Mutating a minibinder against a SWIM-type domain-containing protein

The target is a SWIM-type domain-containing protein.

Target sequence: MKLEEHKKKRYYKPKRGRKSPNRLTIWEQKFNKKLKRHHGTFAKKTFHRLMKKSSTLRSTLKRRSKEYEVEFNISLEEVRELLYRVYGKKCCYCDCKLLVSNMVCDHILPLSLGGNSTPDNLQMICGRCNTRKGPLTDRNFRKLLKWLDRQNGELRKYVLRKMSSRDF

Starting binder sequence: MSEEIRRIIRLMSRRDARKLRELVGILEKNIRENPDDPPPPEMARVLIADWLSRNAPHLEEARRYIRRVLGQ

Backbone model:
Amino acid sequence: MKLEEHKKKRYYKPKRGRKSPNRLTIWEQKFNKKLKRHHGTFAKKTFHRLMKKSSTLRSTLKRRSKEYEVEFNISLEEVRELLYRVYGKKCCYCDCKLLVSNMVCDHILPLSLGGNSTPDNLQMICGRCNTRKGPLTDRNFRKLLKWLDRQNGELRKYVLRKMSSRDF
Amino acid sequence: MSEEIRRIIRLMSRRDARKLRELVGILEKNIRENPDDPPPPEMARVLIADWLSRNAPHLEEARRYIRRVLGQ
């Protein structure tokens, strides 16, 4: 009996029986341009991971916004646009290429300082920079990075390690 | 080291106070050893406020310092 193999239909869209593309198909077409045509199974898996990551991110943003008592106002389409815009590009704070495995969502004005979960206050950056930035504003983090670029390697390593950890 | 930071240190555990003094000491050493390229004073305050926000966020005096330096 094959009926139990259908119990996962809730996690993928049922066929609508139309030639008209649904929103997920439109996103697949957009991402195909970035993932190149010679990518087969890899591109399909990557697209799926990006769509799942978008949904999970929105759920996390909703939960954390409630916890911090800030506004939550971002649609799933807007989250997908955030990921699409930065995929394959460099993190805005470092030279790290942003991929599904390493990109995380950052509140430009941090949640701890009352930053809302809205498209104008959200950006995708690499996980390391997100940890290092912590509760710093974008402006203060950029000032810190410029100062660190002028320092010797030992001081820079020490400061970056301390900012990335609570084990001072 | 400013008097505000000294006051905050006195209100911390001995372990946390030692760690914050270590951070301040590293910054002060950098200034002494690099007189031609000292850190901007606001940068030292940002680093200290960031440390406080991660390690002593519940101490009211630290919260006031964090808001002044990082908030506005």
């Amino acid at each position: 009996m094959k009926l139990e193999e259908h119990k996962k239909k809730r996690y993928y869209k049922p066929k609508r029986g139309r030639k008209s593309p649904n929103r997920l198909t439109i996103w697949e077409q957009k991402f195909n341009k970035k993932l190149k045509r010679h990518h087969g199974t890899f591109a399909k898996k990557t697209f799926h991971r990006l769509m799942k990551k978008s949904s999970t991110l929105r759920s996390t943003l909703k939960r954390r916004s409630k916890e911090y008592e800030v506004e939550f106002n971002i649609s799933l389409e807007e989250v997908r646009e955030l990921l699409y815009r930065v995929y394959g590009k460099k993190c805005c704070y470092c030279d790290c290429k942003l991929l599904v495995s390493n990109m995380v969502c950052d509140h430009i004005l941090p949640l701890s300082l009352g930053g809302n979960s809205t498209p104008d206050n959200l950006q995708m950056i690499c996980g390391r920079c997100n940890t290092r930035k912590g509760p710093l504003t974008d402006r203060n983090f950029r000032k810190l990075l410029k100062w660190l670029d002028r320092q010797n390697g030992e001081l820079r390593k020490y400061v970056l390690r301390k900012m990335s950890s609570r084990d001072f | 080291m400013s008097e505000e930071i000294r006051r905050i240190i006195r209100l911390m555990s001995r372990r946390d106070a030692r760690k914050l003094r270590e951070l301040v000491g590293i910054l002060e050493k950098n200034i002494r050893e690099n007189p031609d390229d000292p850190p901007p004073p606001e940068m030292a305050r940002v680093l200290i406020a960031d440390w406080l926000s991660r390690n002593a966020p519940h101490l009211e005096e630290a919260r006031r310092y964090i808001r002044r330096v990082l908030g506005q």

The structures and outcomes described here are computed predictions, and none comes from a binding experiment.

Round 1. What do Val46Thr and Val69Thr do to the starting binder?

Prediction: The pair ranks worse and is dropped. Val46, in the binder's third helix, rests against the target's Leu136 and Asn140, while Val69, in the fourth, only grazes Asn140. Threonine keeps valine's shape but adds a hydroxyl, which may be costly to bury. The variant cannot be placed reliably on the target, so its contacts are unknown.

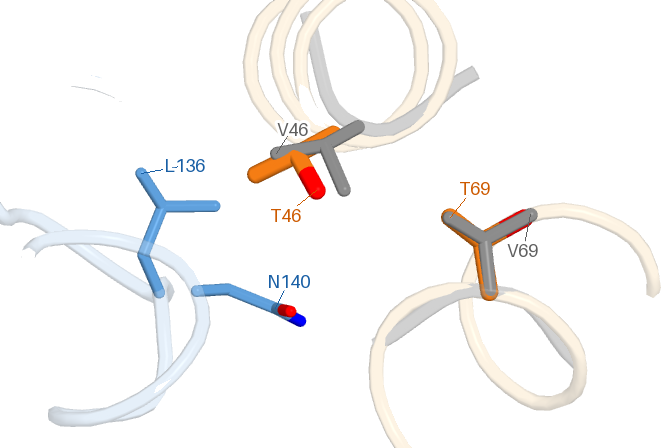
Val46Thr and Val69Thr overlaid on the earlier pose near Leu136 and Asn140, with old side chains gray, new ones orange and target residues blue. Here and below, any dashes link polar atoms that lie close in one sampled model; the text goes by what most predictions agree on, which may be fewer bonds.

Round 2. How does the binder respond to Ile26Asn with Asp37Glu?

Prediction: The combination is deleterious and yields no dependable binding pose. Ile26, in the second helix, lies against the target's Tyr158, and the loop residue Asp37 forms a salt bridge with the target's Arg150. Asparagine offers the ring a polar partner, and glutamate holds the charge farther out. Either could be responsible.

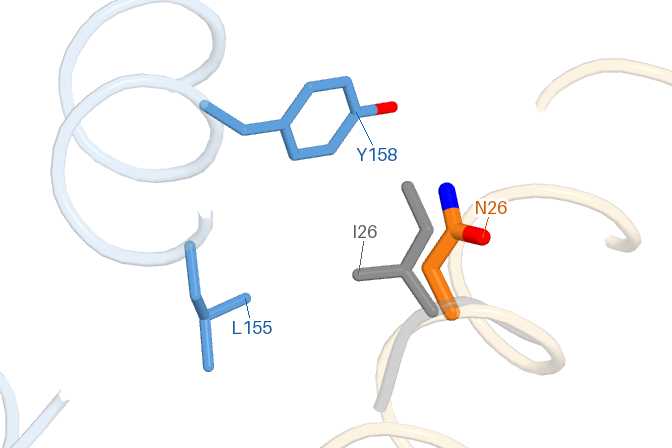
Ile26Asn overlaid on the earlier pose, with the target's Leu155 and Tyr158.

Round 3. What follows from Ile5Val and Pro39Ala?

Prediction: The variant ranks far better and becomes the best design so far. Position 5, in the first helix, makes no lasting target contact with either side chain. Pro39, early in the third helix, presses on the target's Trp147, whereas alanine just brushes Trp147 and Arg150. The binder also loses the packing of Pro40 on Trp147 and of Val46 on Asn140. Less bulk or a freer backbone may help it settle, though the two mutations are not tested separately.

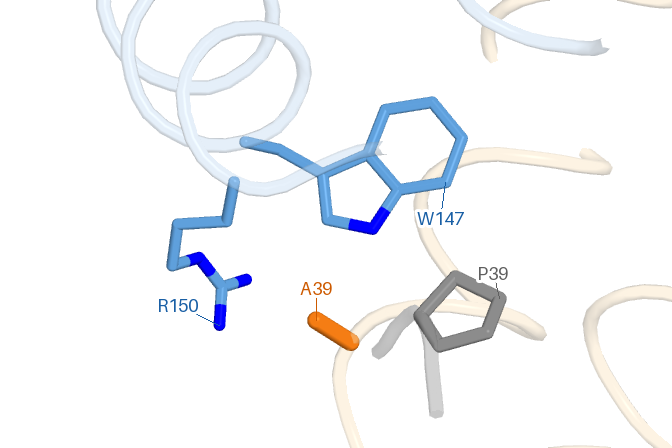
Pro39Ala beside the target's Trp147 and Arg150.

Round 4. What is the effect of Arg54Asn with Asn55Gly?

Prediction: Binding is expected to weaken greatly, and no trustworthy pose emerges. From the third helix, Arg54 hydrogen-bonds to the backbone of the target's Thr131 and Arg132, which the much shorter asparagine probably cannot reach. Asn55 only skims the target's Phe168, but glycine could loosen the binder's helix.

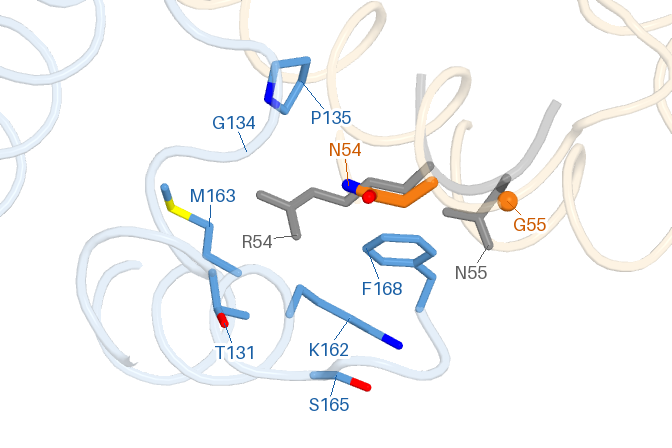
Arg54Asn and Asn55Gly overlaid on the earlier pose, near the target's Thr131, Met163 and Phe168.

Round 5. How do Leu27Lys and Leu70Val fare?

Prediction: They are strongly deleterious, leaving the binder's placement uncertain. Leu70, in the fourth helix, nestles against the target's loop residues Leu113, Pro135 and Leu136, and valine may be too short for this nonpolar patch. Leu27 has no consistent target contact, although a charge there might disturb the binder's own fold.

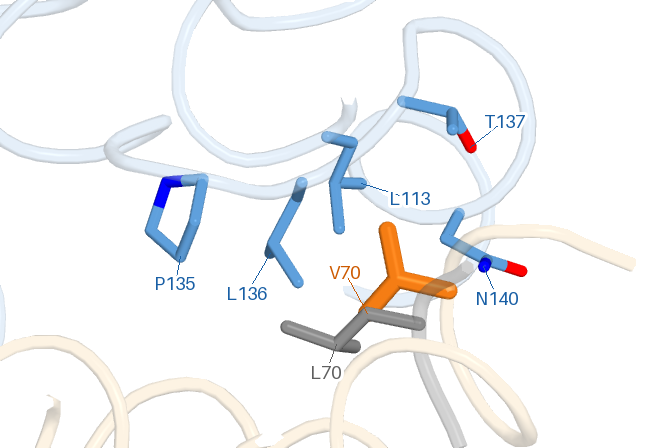
Leu70Val with the target's Leu113, Pro135 and Leu136.

Round 6. What does Ser53Val do?

Prediction: It underperforms in silico. Serine and valine both sit against the target's Pro135, so the contacts do not explain the loss. One possibility is that valine, which branches close to the backbone, suits the binder's third helix poorly here.

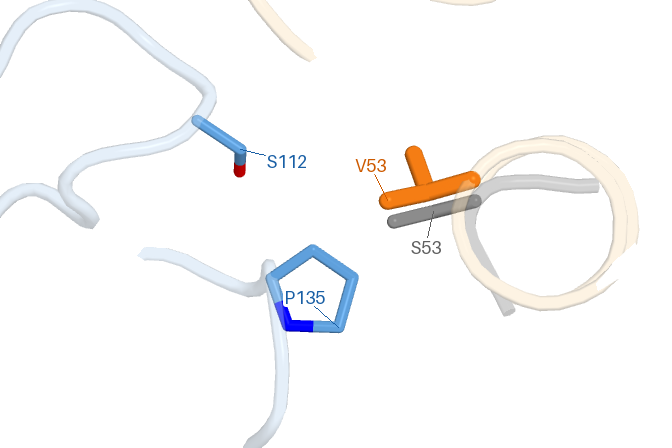
Ser53Val near the target's Ser112 and Pro135.

Round 7. What happens with Asn30Leu?

Prediction: The design ranks far worse. Asn30, in the second helix, hydrogen-bonds to the target's Gln151 and leans on Leu155. Leucine keeps Leu155 and reaches the target's Trp147, but it cannot make the hydrogen bond, and the binder's Leu47 comes away from Trp147. The polar amide appears to be worth more here than added nonpolar surface.

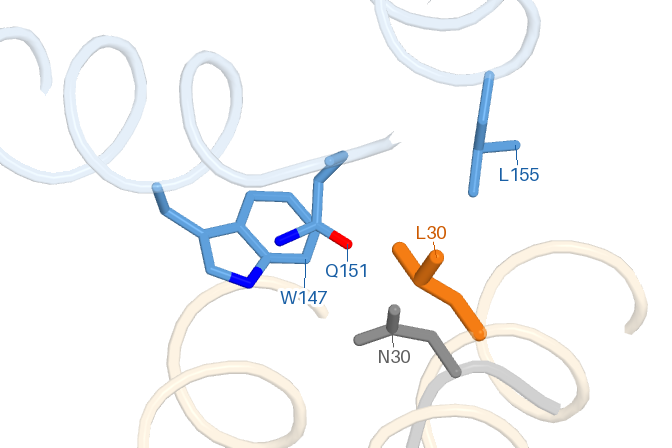
Asn30Leu among the target's Trp147, Gln151 and Leu155.

Round 8. How does Glu22Trp compare with the best design so far?

Prediction: It is expected to weaken binding. Glu22, in the second helix, scarcely meets the target's Tyr158, while tryptophan packs against it. That closer contact does not account for the decline. Removing a negative charge near the target's Lys162 may be the cost.

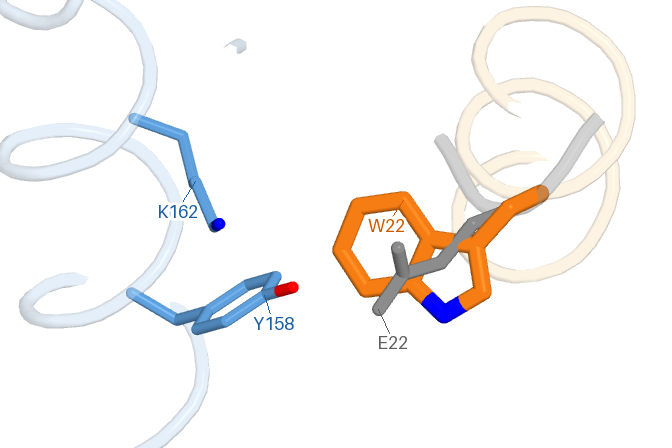
Glu22Trp with the target's Tyr158 and Lys162.

Round 9. What comes of Ala39Val?

Prediction: The variant underperforms by a wide margin. Valine presses on the target's Trp147, as proline once did. The binder's Pro40 returns to that ring and Ile26 gains the target's Leu155, but Asn30 loses its hydrogen bond to Gln151 and Val46 leaves Leu136. Bulk at position 39 seems to shift the binder, which fits alanine outranking both valine and, in round 3's pair, proline.

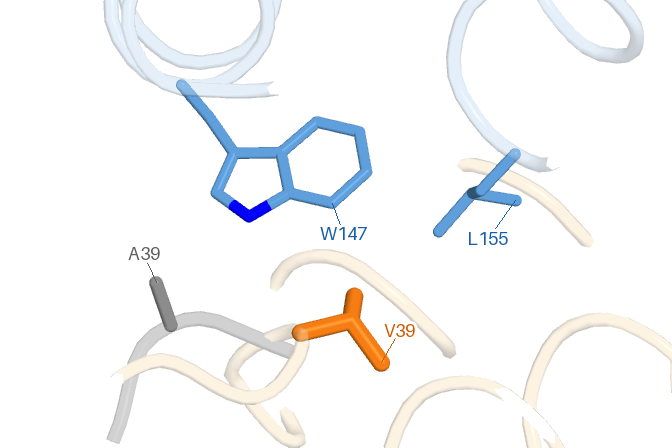
Ala39Val near the target's Trp147 and Leu155, with the earlier binder overlaid on the new pose.

Round 10. What does Gly71Leu change?

Prediction: It is strongly beneficial and is carried forward. Gly71, at the end of the fourth helix, hardly reaches the target's Leu113, whereas leucine packs against it. The target's Pro135 also trades its contact with the binder's Leu70 for one with Arg54. Covering the nonpolar Leu113 is the likely source of the gain, perhaps helped by a steadier helix end.

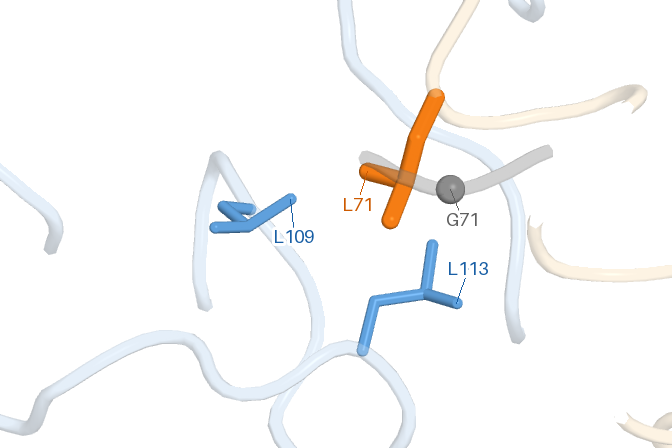
Gly71Leu beside the target's Leu109 and Leu113.

Round 11. How do Leu23Trp and Leu70Phe fare together?

Prediction: They rank far worse. Leu23, in the second helix, contacts the target's Tyr158 and Phe168, and tryptophan adds Val159 and Lys162. Phe70 keeps the target's Leu113 and Leu136 but loses the hydrogen bond from its own backbone to Asn140. Meanwhile the binder's Val46 slips off Leu136 and Leu71 off Leu113, suggesting that one or both rings crowd the interface.

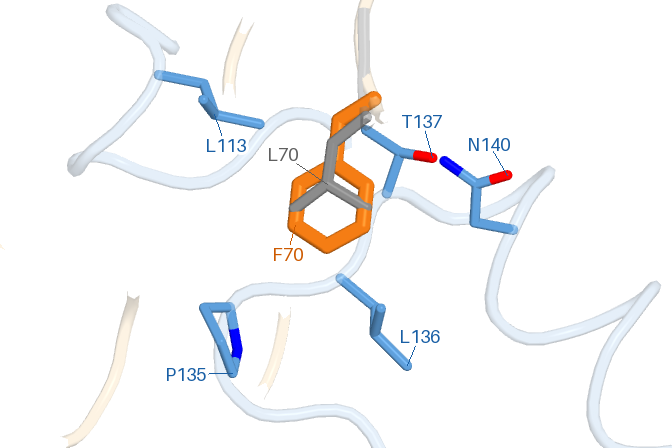
Leu70Phe with the target's Leu113, Leu136 and Asn140.

Round 12. What about Ala39Gly, Arg67Phe and Leu70Ile?

Prediction: The trio is expected to weaken binding sharply. Gly39 retains a faint touch on the target's Trp147 but none on Arg150. In the fourth helix, Phe67 loses arginine's glancing contact with the target's Leu113. Ile70 also gives up Leu113, while keeping Leu136 and the backbone hydrogen bond to Asn140. Poorer cover of Leu113 is a plausible cause, as is glycine's flexibility.

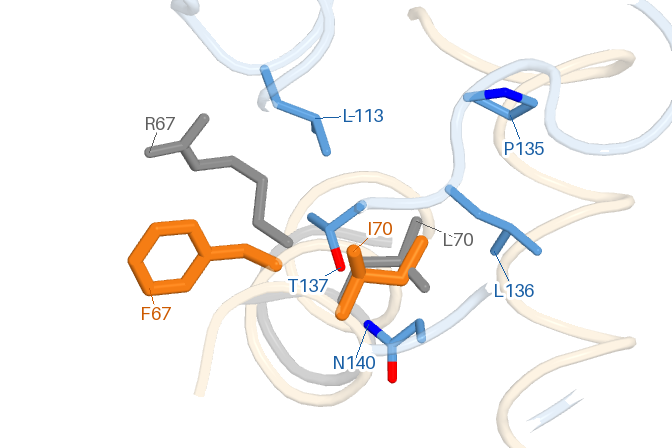
Leu70Ile and Arg67Phe near the target's Leu113, Leu136 and Asn140.

Round 13. What is the result of Val46Tyr?

Prediction: It is roughly neutral, and valine stays. Valine contacts the target's Leu136 and Asn140, while tyrosine lies along Asn140 and Lys143. The binder's Arg54 also loses the target's Pro135. Position 46 apparently has room for a ring, with the new packing offsetting the old.

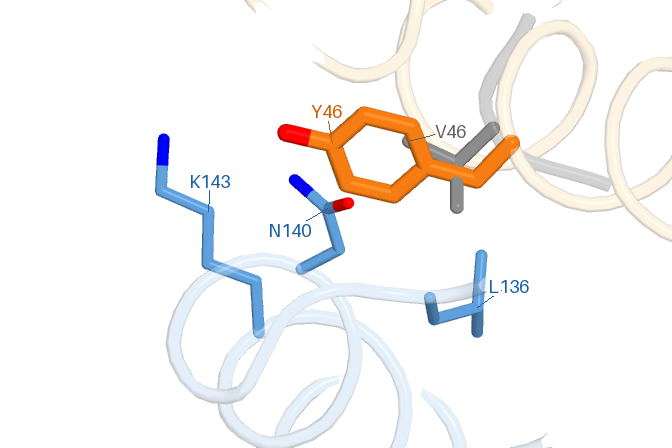
Val46Tyr with the target's Leu136, Asn140 and Lys143.

Round 14. How does the design respond to Leu47Ala with Asp50Glu?

Prediction: The pair is highly deleterious and cannot be positioned with confidence. Leu47, midway along the third helix, fills a nonpolar site formed by the target's Leu144, Trp147 and Val159, where alanine would probably leave a hollow. Asp50 lies against the target's Pro135, and the longer glutamate may fit that spot poorly.

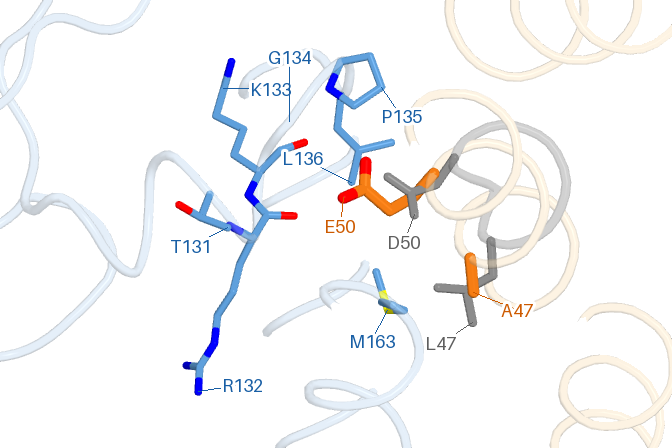
Asp50Glu and Leu47Ala overlaid on the earlier pose, near the target's Pro135, Leu136 and Met163.

Round 15. What do Arg67Ser and Leu71Ile do?

Prediction: They underperform badly in silico. Serine loses arginine's light touch on the target's Leu113, but Ile71 still packs there, and the target's Pro135 passes from the binder's Arg54 back to Leu70. These modest shifts hardly explain so large a drop. Both replacements favor helices less than the originals, which may matter.

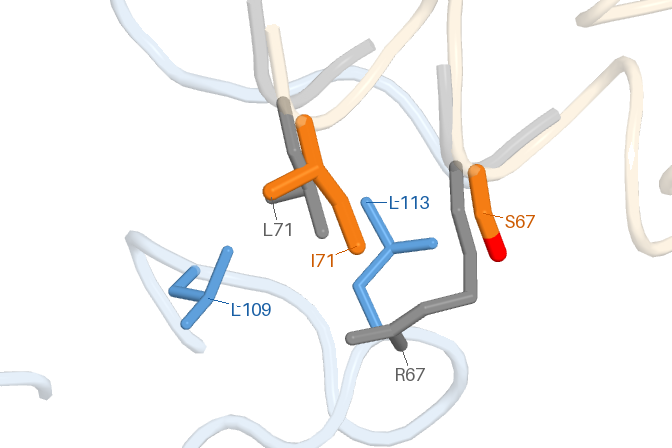
Leu71Ile and Arg67Ser with the target's Leu109 and Leu113.

Round 16. What follows from Leu71Ala and Gln72Glu?

Prediction: The variant ranks far worse. Alanine only grazes the target's Leu113, and the binder's last residue stays in marginal contact with the target's Arg139 as either glutamine or glutamate. The binder's Leu70 exchanges Leu113 for Pro135, and Leu23 leaves Tyr158. Together with round 10, this suggests that position 71 needs leucine's reach.

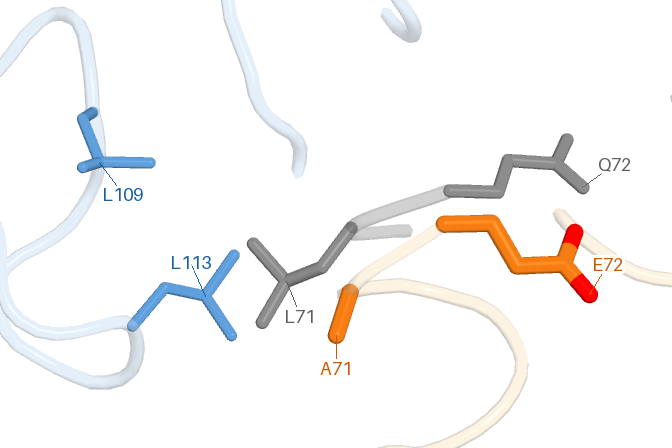
Leu71Ala and Gln72Glu near the target's Leu109 and Leu113.

Round 17. How do Ile26Val, Pro40Ala and Trp51Phe fare?

Prediction: They are expected to strengthen binding, and all are kept. Each smaller side chain preserves its contact: Val26 on the target's Tyr158, Ala40 lightly on Trp147, and Phe51, in the third helix, on Phe168. The binder's Asp37 gains a hydrogen bond to Trp147 and Arg54 gains packing on Phe168, while Leu23 loses Tyr158. Trimming may allow a closer fit, but no single mutation can be credited.

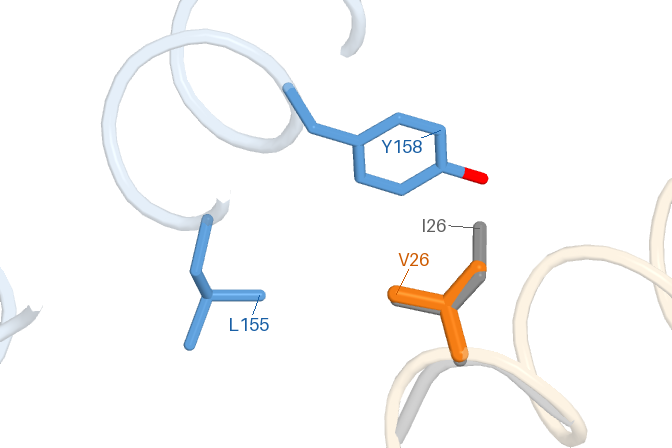
Ile26Val beside the target's Leu155 and Tyr158.

Round 18. What is the effect of Lys19Leu, Pro41Ala and Asp50Ser?

Prediction: The set is about neutral and is not adopted. Position 19, in the second helix, swaps a faint contact with the target's Phe168 for one with Asp167, and position 41 has no regular target partner before or after. Ser50 keeps the target's Leu136 but loses Pro135, while the binder's Leu47 gains Met163. In this combination, the charge at position 50 seems dispensable.

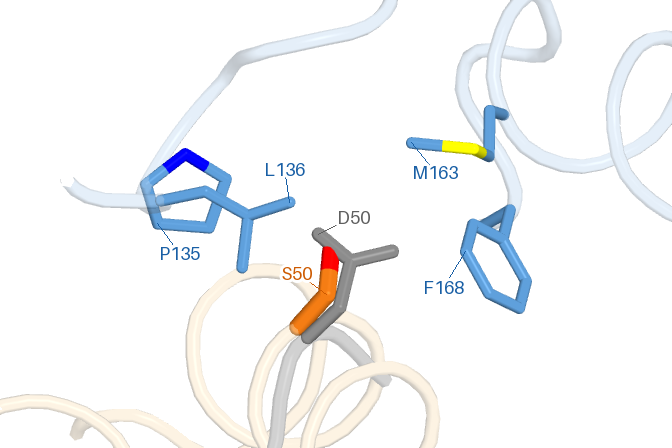
Asp50Ser with the target's Pro135, Leu136, Met163 and Phe168.

The best design overall comes from round 17 and carries Ile5Val, Ile26Val, Pro39Ala, Pro40Ala, Trp51Phe and Gly71Leu. It ranks far better than the start, and its interface is predicted with confidence.

Final binder sequence: MSEEVRRIIRLMSRRDARKLRELVGVLEKNIRENPDDPAAPEMARVLIADFLSRNAPHLEEARRYIRRVLLQ

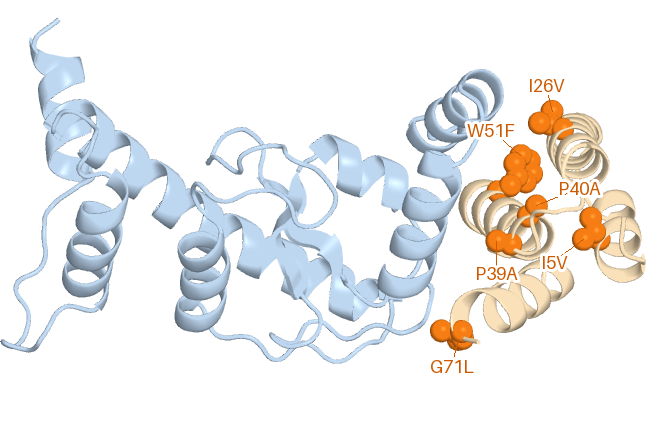
The final complex, with the target pale blue, the binder pale orange and side chains that differ from the start as orange spheres.

Against this target, the predictions favor a largely nonpolar third helix, with the binder's Met43 against the target's Lys143, Leu144 and Trp147, Val46 on Leu136 and Asn140, Leu47 on Leu144 and Val159, and Phe51 on Phe168. On either side, they favor binder Val26 against the target's Tyr158 and leucines at 70 and 71 covering the target's Leu113. Leu71 has the most direct support, while every replacement of Leu70 comes with other mutations.

The favored polar residues are the binder's Arg54, long enough to reach the target's backbone at Thr131, Arg132 and Met163, and Asp37 and Glu42, which pair with the target's Arg150 and Lys143. Asparagine is preferred to leucine at binder position 30, although its hydrogen bond to Gln151 is not among the final contacts. Small side chains suit binder positions 39, 40 and 53.

The predictions argue against valine at 39 or 53 and tryptophan at 22 and, less directly, against shortening Leu47, Arg54 or Leu71. Added bulk helps in the models at the open spot beside the target's Leu113, but elsewhere extra packing often comes with a worse rank.